# A minibinder on the surface of an ABC transporter ATPase

The surface this binder covered was a patchwork: a strand and neighboring loops with exposed backbone, a helical patch built around a tryptophan, and several positively charged side chains. It belonged to a protein from the Bacteroidota/Chlorobiota group annotated as an ABC transporter ATPase, of which our sequence may be one domain. Every structure and effect here came from a structural model, so take them as plausible predictions that no experiment has checked.

Here is the target: MGRTDFNQLPDHARLWAFTSGKKLNEDQQQLVETTVGEFLDGWAAHGADLTAAAEIVHDCFLLVGVDQDLTAPSGCSIDAMTRFLRDFGSKIGVDFLDSPNCSFRVGEEITSVDRATFRKLAEEGKVDSDTTVFDLTVPTVGDLRGGKFETSADNTWYAKAFPLSQPTP

And here is the starting binder, 84 residues long: QEEEESEDEEIREERIEEYFEIMKEMNEPQLENFFLQLSESTLREIIEKFEDKEGPDAFAKFKKFRRNKYKRLRKKKFFKKDSD

Structure prediction before any mutation:
């Protein structure tokens, strides 16, 4: 059986993070958890099961991880995952692949906007280098646990992509 | 495609240059994660313009991007004389 609990994945496990673009309600989260779990149960590379887990965090991020030292995901495995997310997402009205994915905190709330909108916010000084963002590119569970997923924009690719000012001391 | 969207092309060129700066800061698995969230047309344009700027094999230096998926996105190379 290839499915495991997310907390059992080692730090070297490969990670993908997707956003729904807005908070999922309780029914949506239950459906995502069940359906993603069924996908993971059959997920394989080269005929071998992947040791995989998924978790929803902050009601809007789907995290998928694979212990790549046991069975490494193939390009076909990754394509199967994205096809599954596209097909499943369309059935529930949630776009995990094309939703606005510049996600950041305003106070306790998480807001997701597209890159153009985030750039305008940066130009207006409404976000800055200390703004807490969610870096969907973090590639391992160890990076997630090490605080690289939810962190200040200055610690991520955002610092090079957007005109972020330094915050006032 | 090449139906003259010249004003949109200038704005889009600026956006593509921003992707180059982002790509320089990412390792291969980060870059793969980043690309999974881009449209095929955007990704094709990024690959094409990156190789125009950095050389025809610049993108293929990343082993994870030698997959058939990315080879198809670089299809101009397959349709030329291709020993190119």
């Amino acid at each position: 059986m290839g499915r495991t609990d997310f907390n059992q994945l080692p730090d070297h496990a490969r990670l993908w993070a997707f956003t729904s673009g807005k908070k999922l309600n309780e029914d949506q989260q239950q459906l995502v958890e069940t359906t993603v779990g069924e996908f993971l149960d059959g997920w394989a590379a080269h005929g071998a099961d992947l040791t995989a887990a998924a978790e929803i965090v902050h009601d809007c991020f789907l995290l998928v991880g694979v212990d790549q030292d046991l069975t490494a995901p193939s390009g076909c495995s990754i394509d199967a995952m994205t096809r599954f997310l596209r097909d499943f997402g369309s059935k529930i009205g949630v776009d995990f692949l094309d939703s606005p994915n510049c996600s950041f905190r305003v106070g306790e709330e998480i807001t997701s906007v597209d890159r153009a909108t985030f750039r305008k916010l940066a130009e207006e000084g409404k976000v800055d280098s200390d703004t807490t963002v969610f870096d969907l590119t973090v590639p391992t569970v160890g990076d997630l646990r090490g605080g690289k997923f939810e962190t200040s924009a200055d610690n991520t690719w955002y610092a090079k992509a957007f005109p972020l000012s330094q915050p006032t001391p | 495609q090449e139906e003259e969207e010249s004003e949109d092309e200038e704005i889009r060129e600026e956006r593509i240059e921003e992707y180059f700066e982002i790509m320089k800061e990412m390792n291969e698995p980060q870059l793969e994660n980043f690309f999974l969230q881009l449209s095929e047309s955007t990704l094709r344009e990024i690959i094409e313009k990156f190789e125009d700027k950095e050389g025809p094999d610049a993108f293929a230096k990343f082993k994870k991007f030698r997959r058939n998926k990315y080879k198809r996105l670089r299809k101009k190379k397959f349709f030329k004389k291709d020993s190119d």

The binder's first helix lay along the target's R115, R119, W157, K160 and A161. Its second helix met target R14, I78 and the loop from T137 to P139, while binder R67 reached target G75 and D79. A script chose the substitutions, and each variant was built on, and compared with, the best design so far, the incumbent.

## The two interface helices

We began with P29A, at the start of the binder's second helix. The proline rested against target P139 and made a backbone hydrogen bond to target R14. Predicted affinity stayed about level. Alanine kept both contacts and also touched R14, although binder Q30 lost its hydrogen bond to target T137. The proline ring appeared dispensable, as one might expect when the hydrogen bond comes from the backbone.

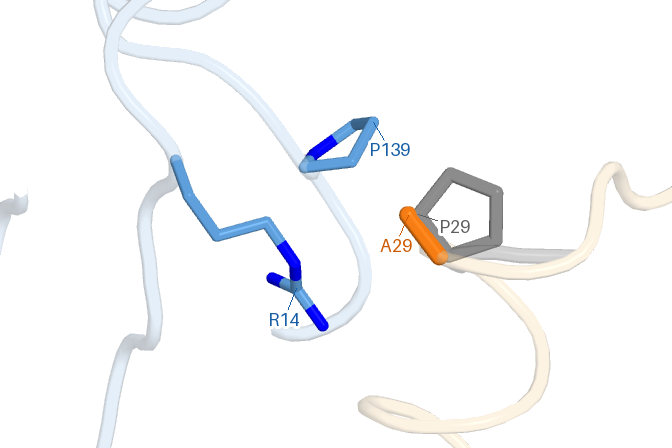
P29A beside target R14 and P139, with the old side chain in gray, the new one in orange and target residues in blue. The close-ups each come from a single predicted structure, whose polar contacts are dashed; the text follows the consensus of the predictions, so the two can differ.

Next came Y19F/P29T, which changed that same proline and a first-helix tyrosine lying against target R115. The calculation had no real preference. Phenylalanine still met R115, suggesting that this contact did not need the hydroxyl. Threonine touched target R14 and P139 but lacked the backbone hydrogen bond.

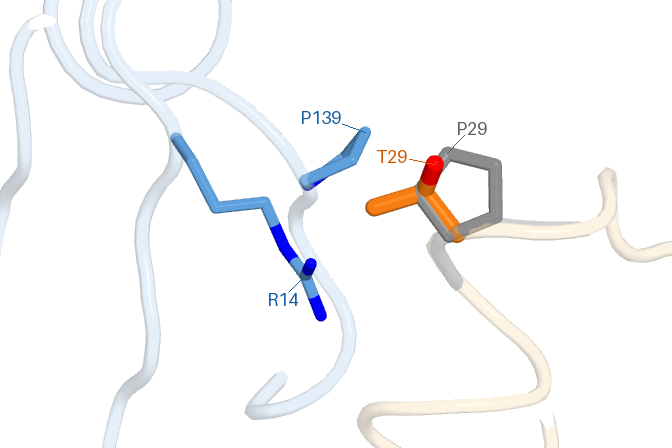
P29T with target R14 and P139.

R15Y replaced an arginine in the binder's first helix that had no steady contact with the target. Binding was predicted to be essentially unchanged. The tyrosine reached target R115, and binder E25 gained a salt bridge to target K160, but binder M26 left target T137. Perhaps the gains and the loss offset each other.

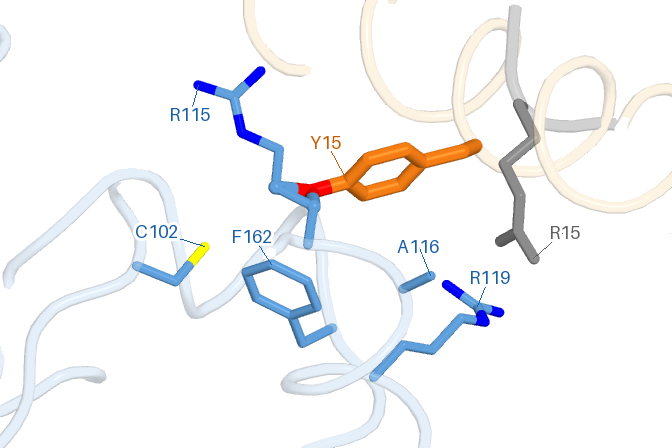
R15Y among target C102, R115, A116, R119 and F162.

In I22A/R67Q, the first-helix isoleucine had sat against target W157 and A161, and the loop arginine had touched target G75 and formed a salt bridge with D79. This pair was neither favored nor disfavored. Alanine still reached W157, while glutamine made no lasting contact. Apparently the interface could manage without the larger side chain and that salt bridge, so the starting design remained the incumbent.

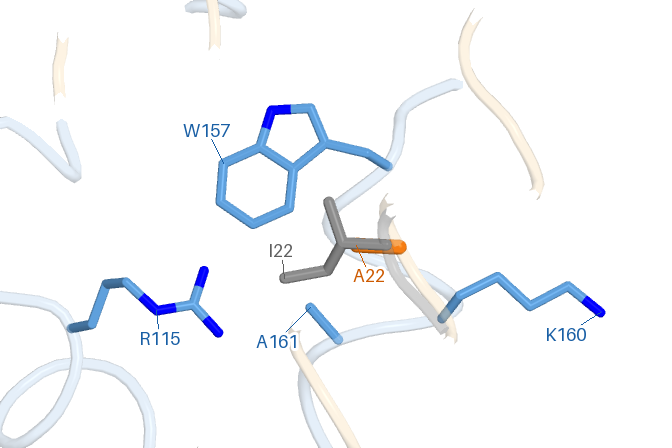
I22A facing target R115, W157, K160 and A161.

L38F changed a leucine just past the binder's second helix, one with no steady partner on the target. Predicted affinity rose, and this variant became the incumbent. The phenylalanine lay against target R115. An aromatic face suits arginine's flat, positively charged end, which offers a likely explanation.

The neighborhood adjusted too. Binder R15 met target R119, and binder E25 paired with target K160. Binder Q37 gained a backbone hydrogen bond to target N101 and lost its bond to the backbone of target A17, while binder Q30 let go of target T137.

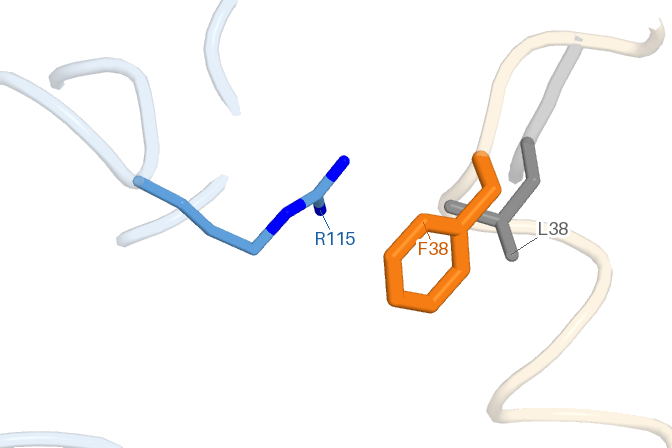
L38F next to target R115.

## The first helix and the basic side chains opposite it

S6D/E25D combined a binder loop serine that had no steady target contact with the first-helix glutamate that leaned on target K160 and paired with its charge. The calculation saw little difference, and the incumbent stayed. D6 found no partner, while D25 preserved the salt bridge and binder R66 picked up target G75 and D79. Either acid seemed able to serve opposite K160.

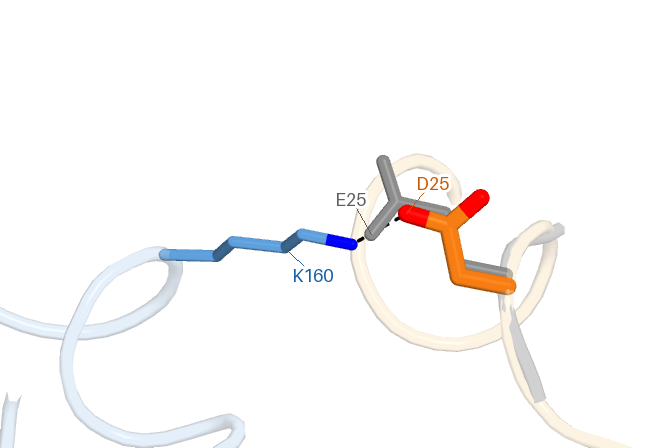
E25D opposite target K160.

Now consider E18R/F38P. Binder E18 had formed a salt bridge with target R119, and F38 had rested on target R115. Predicted affinity fell sharply. The binder shifted on the target, with R18 touching K160 and A161 and sitting close to the like charge of R119, and P38 touching D98. Binder F34 now met R115, and binder Y19 met W157. Charge repulsion, loss of the aromatic ring and proline's restricted backbone were all plausible causes, and this variant could not separate them.

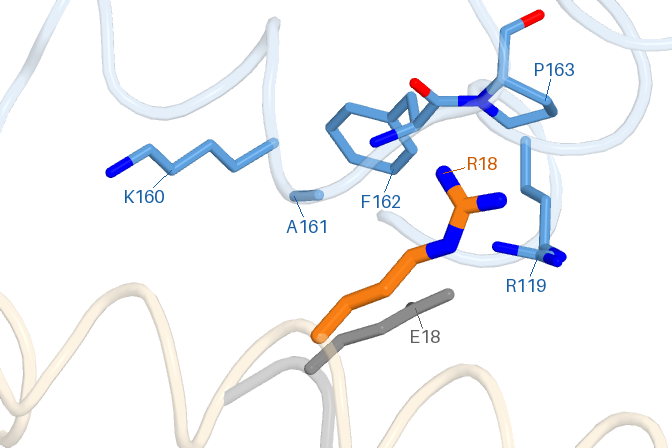
E18R near target R119, K160, A161, F162 and P163.

R15H/E18P changed two first-helix residues facing target R119: the arginine that touched it despite their like charges, and the glutamate that paired with it. The calculation favored this variant, and both substitutions were carried forward. H15 stayed against R119, and P18 settled on target A161. A mostly uncharged histidine may have eased the repulsion, while proline offered a small nonpolar surface to an alanine. We could not divide the credit, but in this combination the salt bridge was not needed.

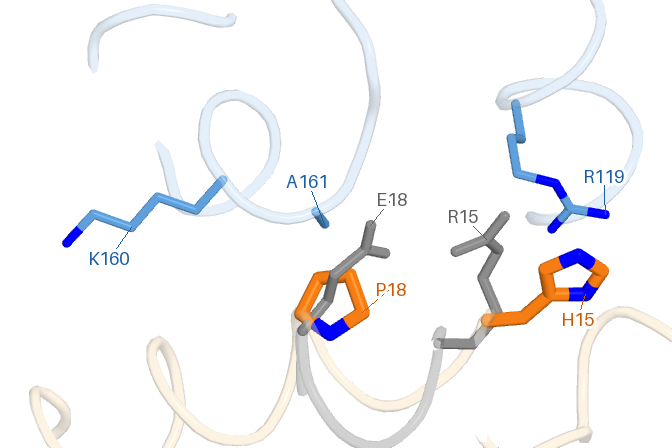
E18P and R15H with target R119, K160 and A161.

## Between W157 and R14

I22A/P29N revisited two familiar binder positions. In the incumbent, I22 touched target W157, K160 and A161, while P29 touched target R14 and P139 and held its backbone hydrogen bond to R14. The pair was predicted to improve binding, and it joined the incumbent.

Asparagine kept the backbone bond and added hydrogen bonding to R14, whose donors suit an amide oxygen. Alanine retained only W157, binder Y19 gained contact with target R115 and W157, and binder M26 lost target T137. The smaller residue at 22 may have made room for the tyrosine. Since I22A had been neutral in another pairing, asparagine was a tempting explanation, but neither substitution was tested alone.

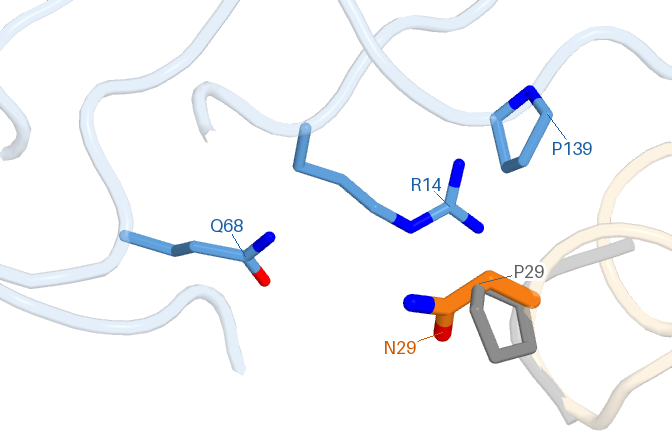
P29N beside target R14, Q68 and P139.

## The outer positions and the edges of the site

F78R exchanged a phenylalanine in the binder's fifth helix that had no regular contact with the target. Predicted affinity held steady. The arginine found no partner either, presumably because the position lay too far from the interface.

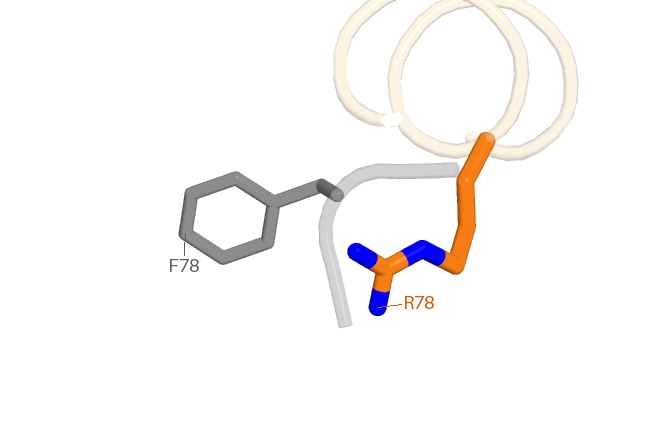
F78R, with the old binder laid onto the new pose and no target residue near enough to draw.

D8R reversed a charge in a loop near the binder's amino terminus, where the aspartate made no steady target contact. The calculation was indifferent. Arginine also stayed clear, suggesting that charge mattered little at this distance from the target.

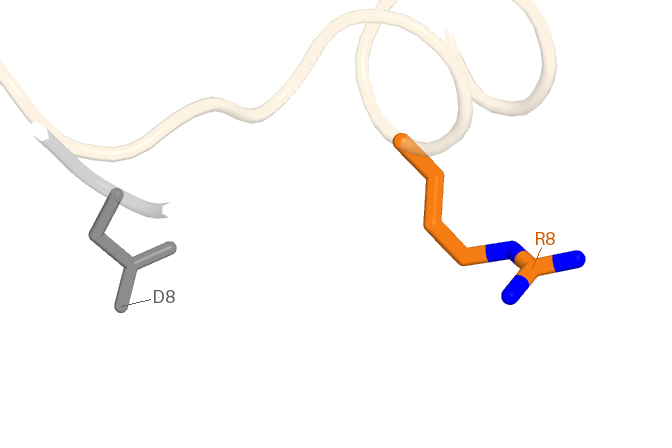
D8R, with the old binder superimposed on the new pose and no target residue in range.

N68R/K81G altered the binder's fourth and fifth helices, at positions where neither residue engaged the target. Binding was predicted to stay much the same. Neither replacement made a steady contact, and the incumbent was retained.

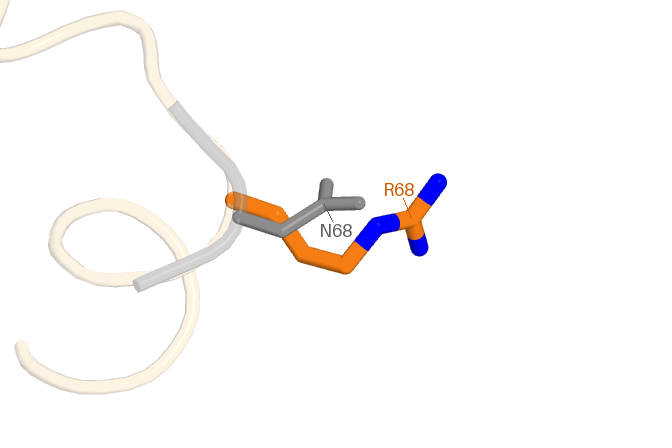
N68R, with no target residue close enough to show.

With E25K/N29F we were back at the interface, where binder E25 lay against target K160 and N29 hydrogen-bonded to target R14. The calculation strongly disfavored this variant. It could not place the binder with confidence, so there were no new contacts to trust. Lysine would have brought a positive charge toward K160, and phenylalanine would have traded a hydrogen-bonding amide for a ring much larger than anything tolerated at 29. Either or both could have been responsible.

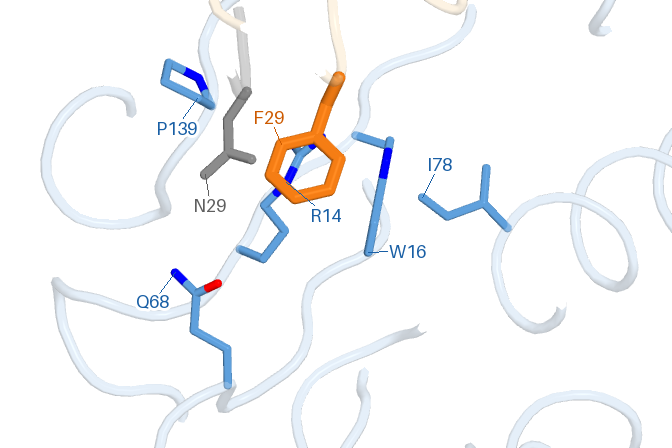
N29F, with the variant laid onto the earlier design's pose near target R14, W16, Q68, I78 and P139.

N68R/K75E paired the fourth-helix substitution with a charge reversal in a binder loop. Neither original residue had a steady target partner. Predicted affinity hardly moved, and the new side chains likewise stayed off the target, so this pair was also set aside.

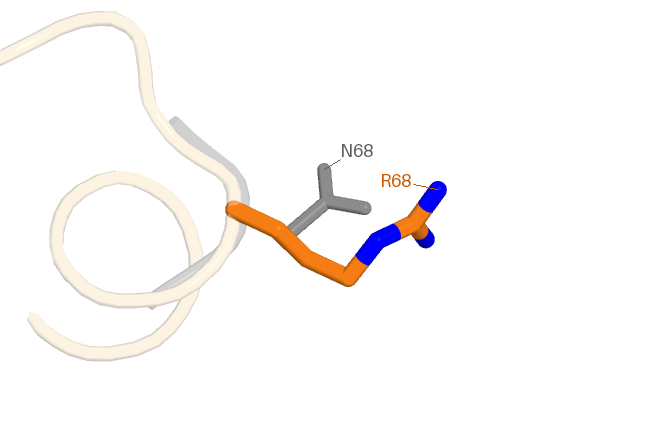
N68R from the N68R/K75E variant, with no target residue nearby to draw.

Y19D/R67T changed a binder tyrosine that by now spanned target R115, W157 and A161, and a binder arginine that only grazed target S74 and G75. The pair was predicted to impair binding severely, and the binder moved. D19 formed a salt bridge with R115 but lost W157 and A161, and T67 just brushed target D79. Binder R66 approached the like charge of target R14, and binder Q37 lost a backbone hydrogen bond to R115.

Because phenylalanine at 19 and glutamine at 67 had been tolerated in earlier pairings, loss of the aromatic ring was the likelier cause, though it was not isolated. Notice that gaining a salt bridge did not rescue the variant.

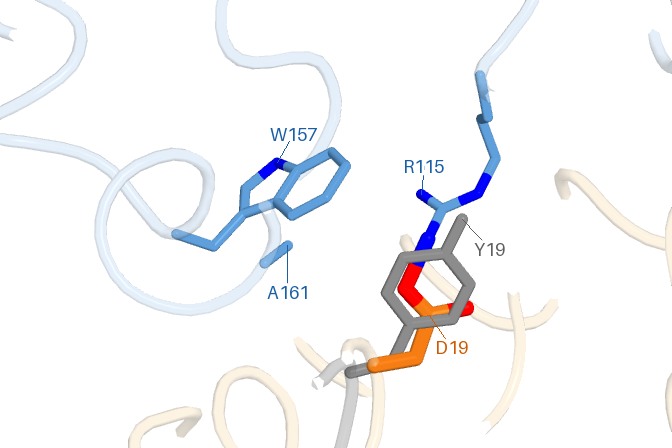
Y19D facing target R115, W157 and A161.

N68R was then tried alone, again replacing a binder asparagine with no steady target contact. The predicted effect was negligible. The arginine did not engage the target, in line with both pairs that had included it.

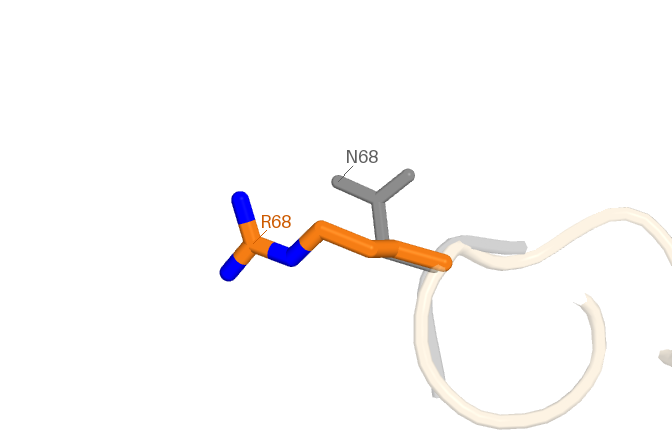
N68R as a single substitution, with no target residue within drawing distance.

## The interface as a whole

The best design carried R15H/E18P/I22A/P29N/L38F. The calculation favored it over the start by a wide margin and was confident of its interface.

Its sequence was: QEEEESEDEEIREEHIEPYFEAMKEMNENQLENFFLQFSESTLREIIEKFEDKEGPDAFAKFKKFRRNKYKRLRKKKFFKKDSD

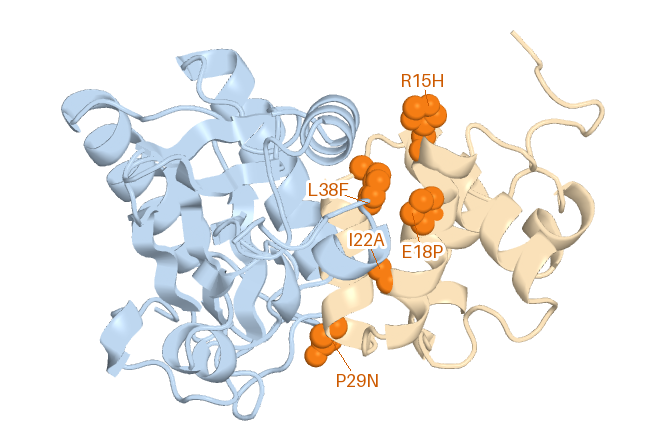
The whole final complex, with the target in pale blue, the binder in pale orange and side chains that differ from the start as orange spheres.

So what did this target want from a binder? The predictions favored aromatic rings around target R115 and W157: binder F38 against the arginine, which was the one gain traced to a single substitution, and Y19 against both. Binder A22, M26 and F34 also lined W157, and the small, nonpolar P18 covered target A161. Opposite target K160, either acid was accepted at binder position 25.

Around target R14, the favored design offered polar partners: amides at binder N29 and N33 and an acid at E32. N33 also bonded to the backbone of target L15, T137 and V138, while binder L36 covered target I78, Q37 bonded to target N101 and R115, and K69 paired with target D79. N33, E32, L36, Q37 and K69 were never varied, so their importance was inferred from the structure alone.

The predictions argued against positive charges at binder positions 18 and 25, a bulky ring at 29, and giving up the rings at 19 or 38, although each warning came from a double substitution. Changes away from the interface made little difference. What the calculation favored was aromatic and compact nonpolar side chains over the R115 and W157 patch, with hydrogen-bond acceptors gathered at R14.